An arginine on the first helix of the flagellar protein FliT lay among the residues facing the antibody Fv examined here. All the structures and binding effects that follow were predicted by computation, and none was measured.

Target sequence: MRPSYERQLAALEASYRELLLSALQGCAKGQWGLFGSYERVGLRDPAREELLELGSKIERLRHKCGIEPFQLHERFLQMGSRLSNTPGEPKLAQRWLDELT

Starting Fv: VH: QVQLVQSGAEVKKPGSSVKVSCKASGGTFSISSISWVRQAPGQGLEYLGYIIPENGTARYNQKFKGRVTITADKSTSTAYMELSSLRSEDTAVYYCARELIDDYSDEASDYWGQGTMVTVSS VL: DVVMTQSPLSLPVTLGQPASISCRSSQSLQDDDGDDYLYWFQQRPGQSPRRLIYKASNRDSGVPDRFSGSGSGTDFTLKISRVEAEDVGVYYCMQDFDDPLTFGQGTKLEIK

Predicted complex (target, then binder):
Amino acid sequence: MRPSYERQLAALEASYRELLLSALQGCAKGQWGLFGSYERVGLRDPAREELLELGSKIERLRHKCGIEPFQLHERFLQMGSRLSNTPGEPKLAQRWLDELT
Amino acid sequence: QVQLVQSGAEVKKPGSSVKVSCKASGGTFSISSISWVRQAPGQGLEYLGYIIPENGTARYNQKFKGRVTITADKSTSTAYMELSSLRSEDTAVYYCARELIDDYSDEASDYWGQGTMVTVSS
Amino acid sequence: DVVMTQSPLSLPVTLGQPASISCRSSQSLQDDDGDDYLYWFQQRPGQSPRRLIYKASNRDSGVPDRFSGSGSGTDFTLKISRVEAEDVGVYYCMQDFDDPLTFGQGTKLEIK
């Protein structure tokens, strides 16, 4: 792995984790939808687009290095693709938040 | 207010070792990487290596391989650079630096310690 | 090692006038995506270095827009559109393409 890529990944992944934790806290408290229920209430976490963009940068860099996908972003995407318009999203956010802290 | 605070100046004899500390304060330690750079008096900058505190990975400039050891202690938010077998040519100010490369969140910046003067003389 | 060559090494400038600093690398610093791993640093007298420009042309947060970086591959330029008194110091280019990271010799900017 190129040293510049290694350090870029470390910085980007740290930023991703920090943003995800903040977004999960708000979602767990019912302040916004992060995964799927946002369409029903019309409230979307402004960090969601940032998470998608940052995750895309991380995945591109990991791909160039020939390493596995970033598990935090993979889980974020999987939770979003599974959730329909359901009130269970805050519980899922709190559970994930508990695992990460 | 991220700050990197380094240990104080040192005077060393040839053949000894020095260990410089770099403590992150006012922010998080494990956010990215900590790099070490030195500057001999009146000279330019020279890269020593870096550490990624999250997983402990350290990389060294081959010029210093075998004499430089870079470590980190996450519990105290402190990185260390140890240089062994000191010579007069190692007299320099030693800096630690943390960089953020994040053109997405407007946090693209770097943070440097204040520098630690290491003088090697008989 | 990648050799970074700066020009000029001494740059006296009249206050309010533009300044330009050249940096050449002994090999291309561009990756497969077209990113140039060239960085510019400022060191004011008695201070630690500060990064100004990352990946050849991007300004760090809080860096005034009178600083701009340009170039690609092996030839790079840092420009200051209008030099101010606080710009006095030594400017370094650095490459982060190949291990080890290497700096140019530095360019000392002074007000005449």

Binder residues are marked HC (heavy chain) or LC (light chain) and numbered sequentially along each chain; unmarked residues belong to FliT. Initially the arginine, Arg7, formed salt bridges with HC Glu99 and LC Asp96. Nearby, HC Arg59 paired with Glu6, while Ala10 and Ala11 offered a small nonpolar surface. Each variant was made from, and compared with, the best design so far, called the incumbent.

The substitutions HC I31K and LC L101F together were computed to be positive for binding. HC Ile31, in CDR-H1, had made no steady contact, whereas the lysine lay against Ala14 and formed a salt bridge with Glu18. In CDR-L3, a leucine that had only grazed Arg7 became a phenylalanine resting on Pro3 and Arg7. Neither substitution could be credited separately, and both were carried forward.

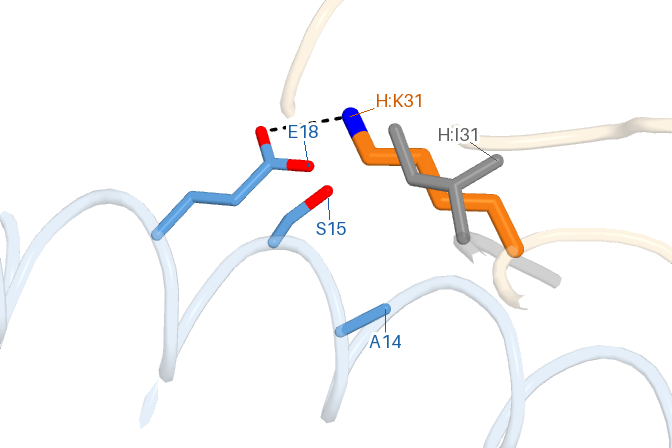
HC I31K is shown with the old side chain in gray, the new one in orange, and target residues Ala14, Ser15 and Glu18 in blue. These views use one predicted model apiece and draw its polar contacts as dashes; the text follows the consensus of the predictions, so the two can differ.

In this binder, LC D96P sharply reduced predicted binding. The CDR-L3 aspartate had paired with Arg7 and shared a main-chain hydrogen bond with Ser4. Proline has neither a charge nor a backbone NH, and the variant could not be placed reliably on FliT. It was set aside.

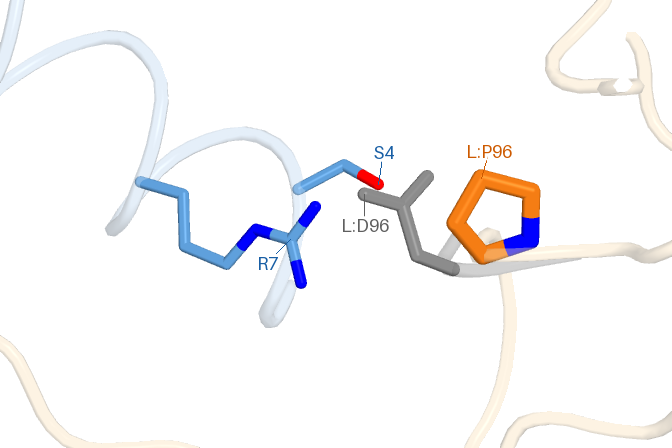
LC D96P is shown with target residues Ser4 and Arg7.

Per the model, binding after HC D103V moved upward. In the incumbent, this CDR-H3 aspartate had scarcely reached Gln8 and Lys57. Valine nestled among Ala11, Leu12, Ser15 and Leu54, with its backbone hydrogen-bonded to Lys57. That largely nonpolar patch probably suited a compact hydrocarbon better than a carboxylate, which is costly to strip of water. The variant became the incumbent.

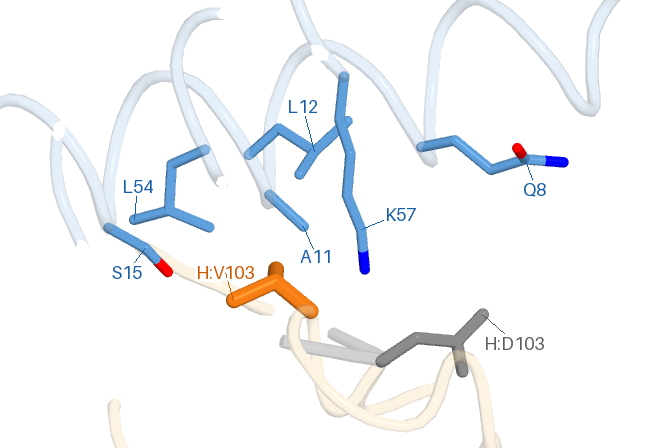
HC D103V is shown with target residues Gln8, Ala11, Leu12, Ser15, Leu54 and Lys57.

The modelled interface after HC I101F was plausibly about as stable as before. Isoleucine and phenylalanine at this CDR-H3 position both leaned on Gln8 and Ala11, so the larger ring found no new partner. Isoleucine stayed.

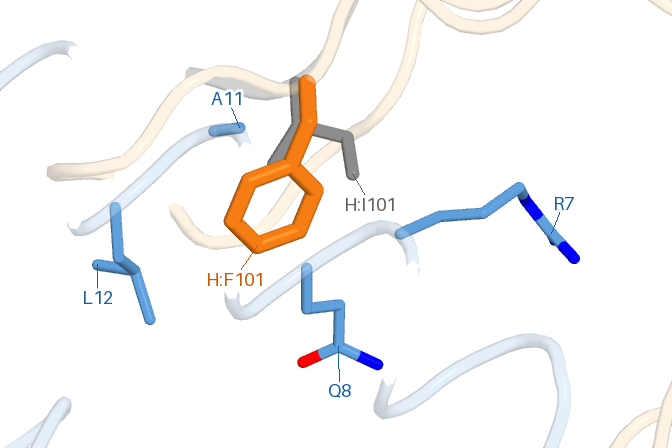
HC I101F is shown with target residues Arg7, Gln8, Ala11 and Leu12.

Against the incumbent, LC D96H was computed to be strongly negative for binding. Histidine, being mostly neutral, could hardly replace the aspartate's salt bridge to Arg7. No dependable arrangement of the complex emerged, and the aspartate was retained.

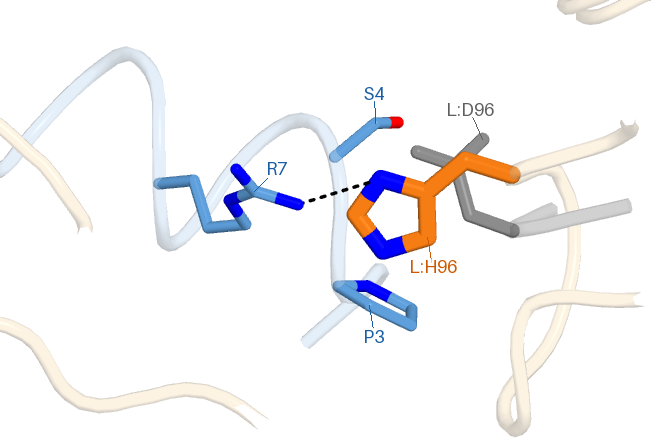
LC D96H is shown with target residues Pro3, Ser4 and Arg7.

HC Y104E reduced predicted binding. The CDR-H3 tyrosine had lain against Glu50 and Leu54, hydrogen-bonding to Glu50 and, through its backbone, to Lys57. Glutamate gave up these contacts and brought its own negative charge close to Glu50. Lost packing and repulsion probably both contributed, and the substitution was dropped.

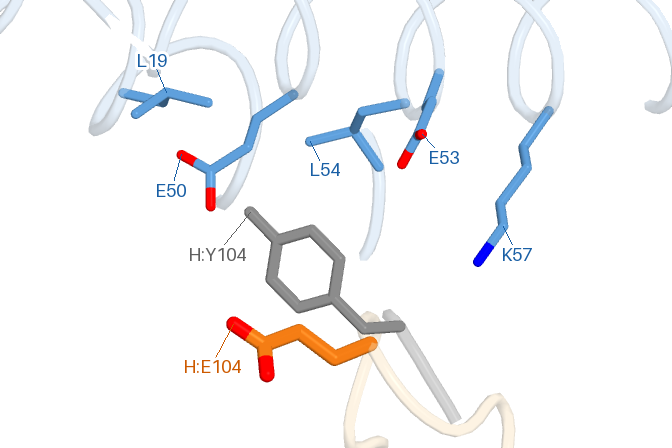
HC Y104E is shown with target residues Leu19, Glu50, Glu53, Leu54 and Lys57.

After LC D96N, modelled binding moved steeply downward. Asparagine preserves the size and shape of aspartate, yet the complex no longer took a well-defined form. This pointed to the charge facing Arg7 as the feature that mattered. The incumbent stood.

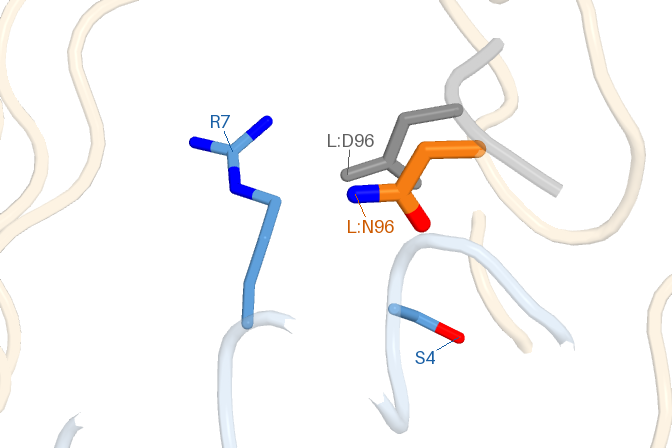
LC D96N is shown with target residues Ser4 and Arg7.

The interface after HC I52V was predicted to be less stable. The CDR-H2 isoleucine had spanned Glu6, Arg7 and Ala10, while valine, shorter by one carbon, touched only Ala10. Contacts gained elsewhere, including HC Tyr50 against Glu6, apparently did not repay the lost reach, and isoleucine was kept.

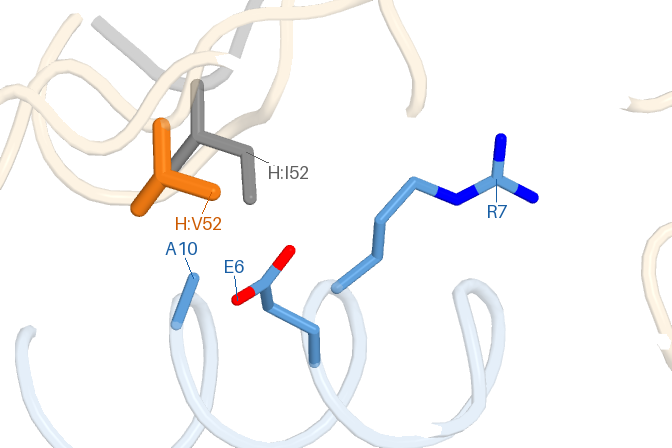
HC I52V is shown with target residues Glu6, Arg7 and Ala10.

HC V103I was computed to be strongly negative for binding. Isoleucine still met Leu12, Ser15 and Leu54, but lost Ala11 and the backbone hydrogen bond to Lys57. Its neighbour HC Tyr104 also let go of Leu54 and Lys57. The extra carbon may have overfilled the patch and displaced the loop. Valine remained.

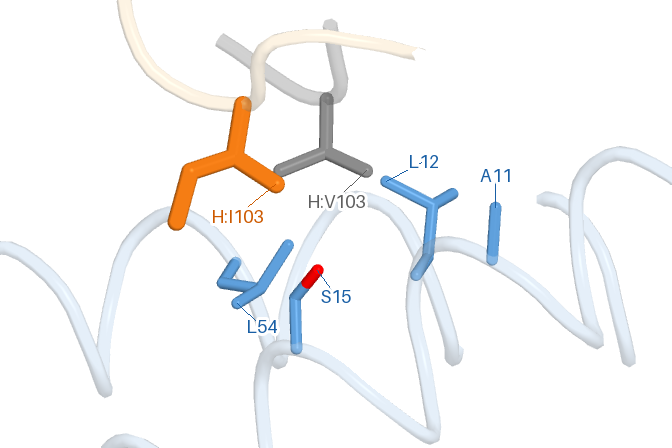
HC V103I is shown with target residues Ala11, Leu12, Ser15 and Leu54.

In this binder, LC D31F greatly reduced predicted binding. The CDR-L1 aspartate had hydrogen-bonded to Tyr5 and paired with Lys64. Phenylalanine rested on Arg2 and Tyr5 but could make neither polar interaction, and LC Asp33 lost its own salt bridge to Lys64. The new packing seemed a poor exchange for acidic groups beside that lysine, and the variant was discarded.

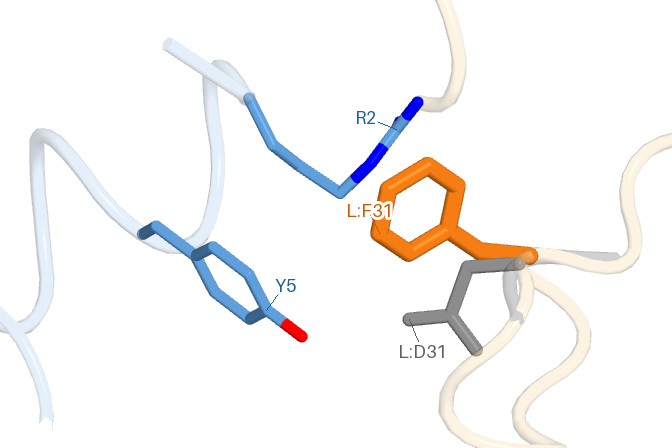
LC D31F is shown with target residues Arg2 and Tyr5, the old binder laid onto the new pose.

Per the model, binding after HC E54D moved neither clearly up nor down. The CDR-H2 glutamate had lain against Ala14, which the shorter aspartate only brushed. Neither acid formed a salt bridge, so there may have been little to lose. The incumbent was unchanged.

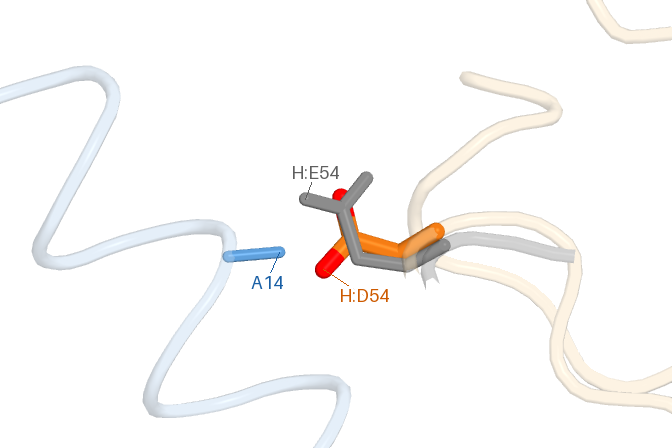
HC E54D is shown with target residue Ala14.

The modelled interface after LC F101L was plausibly more stable. Restoring the starting leucine kept the contact with Pro3 and gave up that with Arg7, while HC Tyr104 gained packing against Glu53. These contacts did not readily explain the gain. The result hinted that HC I31K had supplied the first variant's advantage, although the background had since changed. Leucine was carried forward.

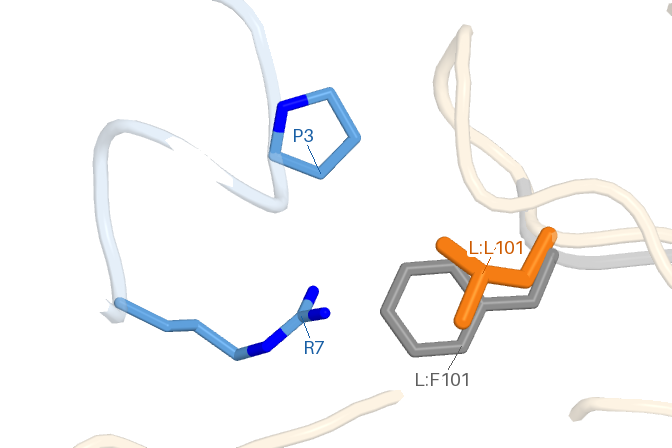
LC F101L is shown with target residues Pro3 and Arg7.

Together, HC I52G and HC S109T were computed to be strongly negative for binding. Glycine surrendered the isoleucine's hold on Glu6, Arg7 and Ala10, although HC Pro53 now met Ala10 and Ala11. HC position 109, in CDR-H3, had no lasting contact as either serine or threonine. Given the earlier valine result, glycine was the likelier cause, but it was not tested alone. Neither substitution was kept.

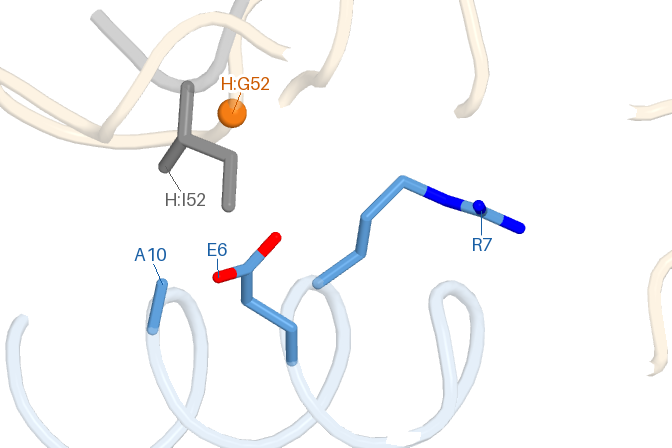
HC I52G is shown with target residues Glu6, Arg7 and Ala10.

HC E54L boosted predicted binding. Where glutamate had touched Ala14, leucine covered both Ala14 and Ser15, and the Fv shifted on FliT. HC Lys31 came to rest against the target's Leu12 and Leu54, HC Ile52 reached Ala11, and HC Tyr50 lost its contacts with Pro3 and Glu6. A nonpolar side chain probably suited this uncharged stretch of helix, though the shift itself may have contributed. The variant became the incumbent.

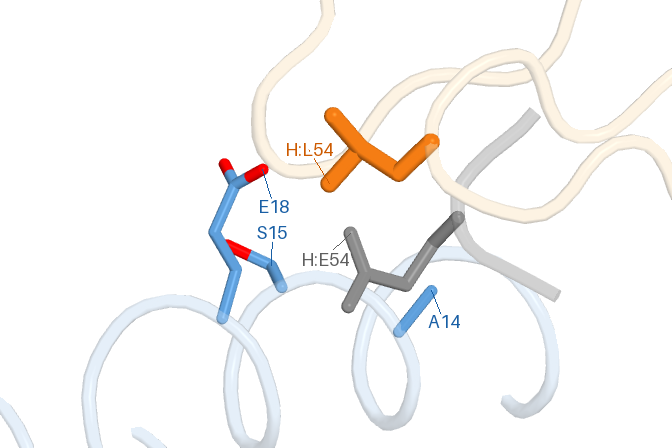
HC E54L is shown with target residues Ala14, Ser15 and Glu18, the old binder laid onto the new pose.

After HC S35E, modelled binding moved far downward. The CDR-H1 serine had sat at the very edge of contact with Arg7, and the glutamate variant yielded no trustworthy structure. An acid might seem a natural partner for arginine, but HC Glu99 and LC Asp96 already filled that role, so crowding or repulsion among the acids was a possible cause. Serine stayed.

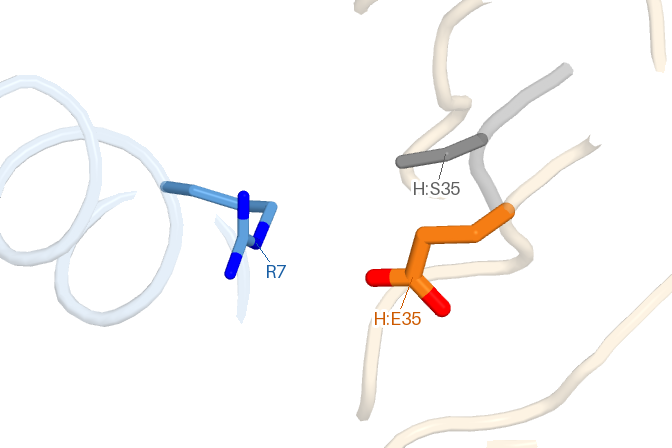
HC S35E is shown with target residue Arg7.

The interface after HC K31N with LC D96N was predicted to be less stable. HC Asn31 kept the lysine's contact with Leu12, lost that with the target's Leu54, and hydrogen-bonded to Ser15 through both side chain and backbone. LC Asn96 still touched Ser4 but lacked the salt bridge to Arg7, the probable source of the loss. The pair was not adopted.

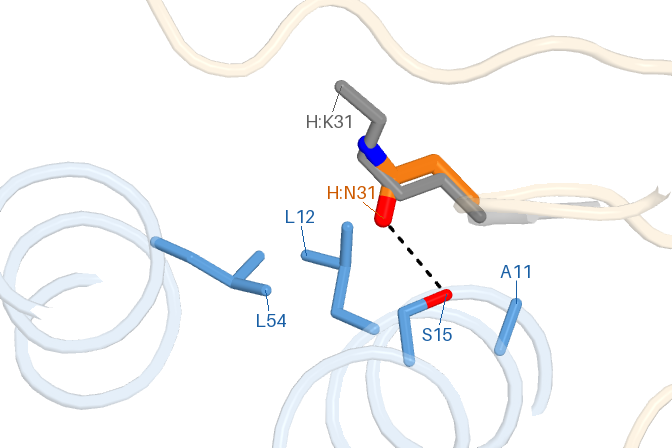
HC K31N is shown with target residues Ala11, Leu12, Ser15 and Leu54.

LC D96N alone, in the same incumbent, was computed to be strongly negative for binding. Aspartate had touched Ser4 and paired with Arg7, whereas asparagine left the placement of the Fv uncertain. By comparison, HC K31N appeared to have cushioned the loss in the preceding variant, perhaps through its hydrogen bonds to Ser15. The aspartate was retained.

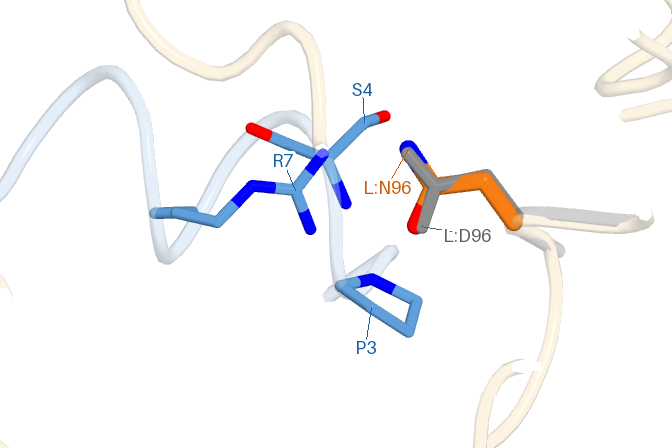
LC D96N is shown with target residues Pro3, Ser4 and Arg7, the variant laid onto the earlier design's pose.

The best design overall differed from the start by HC I31K, HC E54L and HC D103V. It was predicted to bind far better than the starting Fv, and its interface was modelled with confidence.

Final Fv: VH: QVQLVQSGAEVKKPGSSVKVSCKASGGTFSKSSISWVRQAPGQGLEYLGYIIPLNGTARYNQKFKGRVTITADKSTSTAYMELSSLRSEDTAVYYCARELIDVYSDEASDYWGQGTMVTVSS VL: DVVMTQSPLSLPVTLGQPASISCRSSQSLQDDDGDDYLYWFQQRPGQSPRRLIYKASNRDSGVPDRFSGSGSGTDFTLKISRVEAEDVGVYYCMQDFDDPLTFGQGTKLEIK

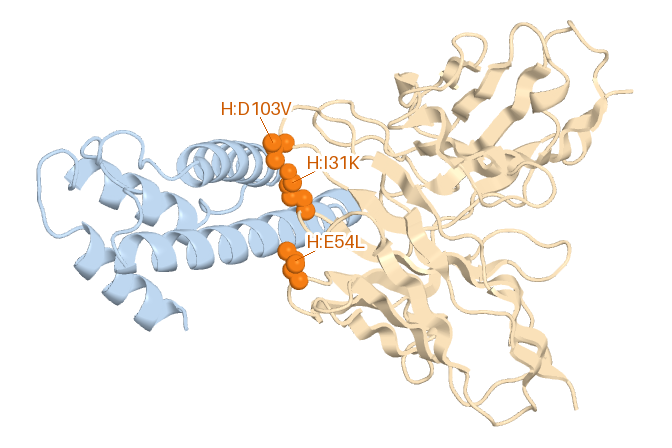
The final complex is shown with FliT in pale blue, the binder in pale orange, and the side chains that differ from the start as orange spheres.

The predictions favored a binder that met the charges of FliT with opposite ones. Arg7 was held by HC Glu99 and LC Asp96, and every replacement tried for the latter lowered predicted binding. In the final model, HC Arg59 paired with Glu6, the framework residue HC Lys74 with Glu18, and LC Asp33 and LC Asp35 with Lys64.

Over the uncharged surface formed by Ala10, Ala11, Leu12, Ala14, Ser15 and Leu54, the predictions favored aliphatic side chains of closely matched size: HC Ile52, HC Leu54 and HC Val103. HC Lys31 also ended up packing there, while HC Tyr104 offered a ring and a hydrogen bond to the acidic edge at Glu53. Added bulk brought no benefit at position 101 of either chain. The changes to avoid, as modelled, were shortening HC Ile52, enlarging HC Val103, placing glutamate at HC position 35 or 104, trading LC Asp31 for phenylalanine and, most consistently, removing the charge that LC Asp96 presented to Arg7.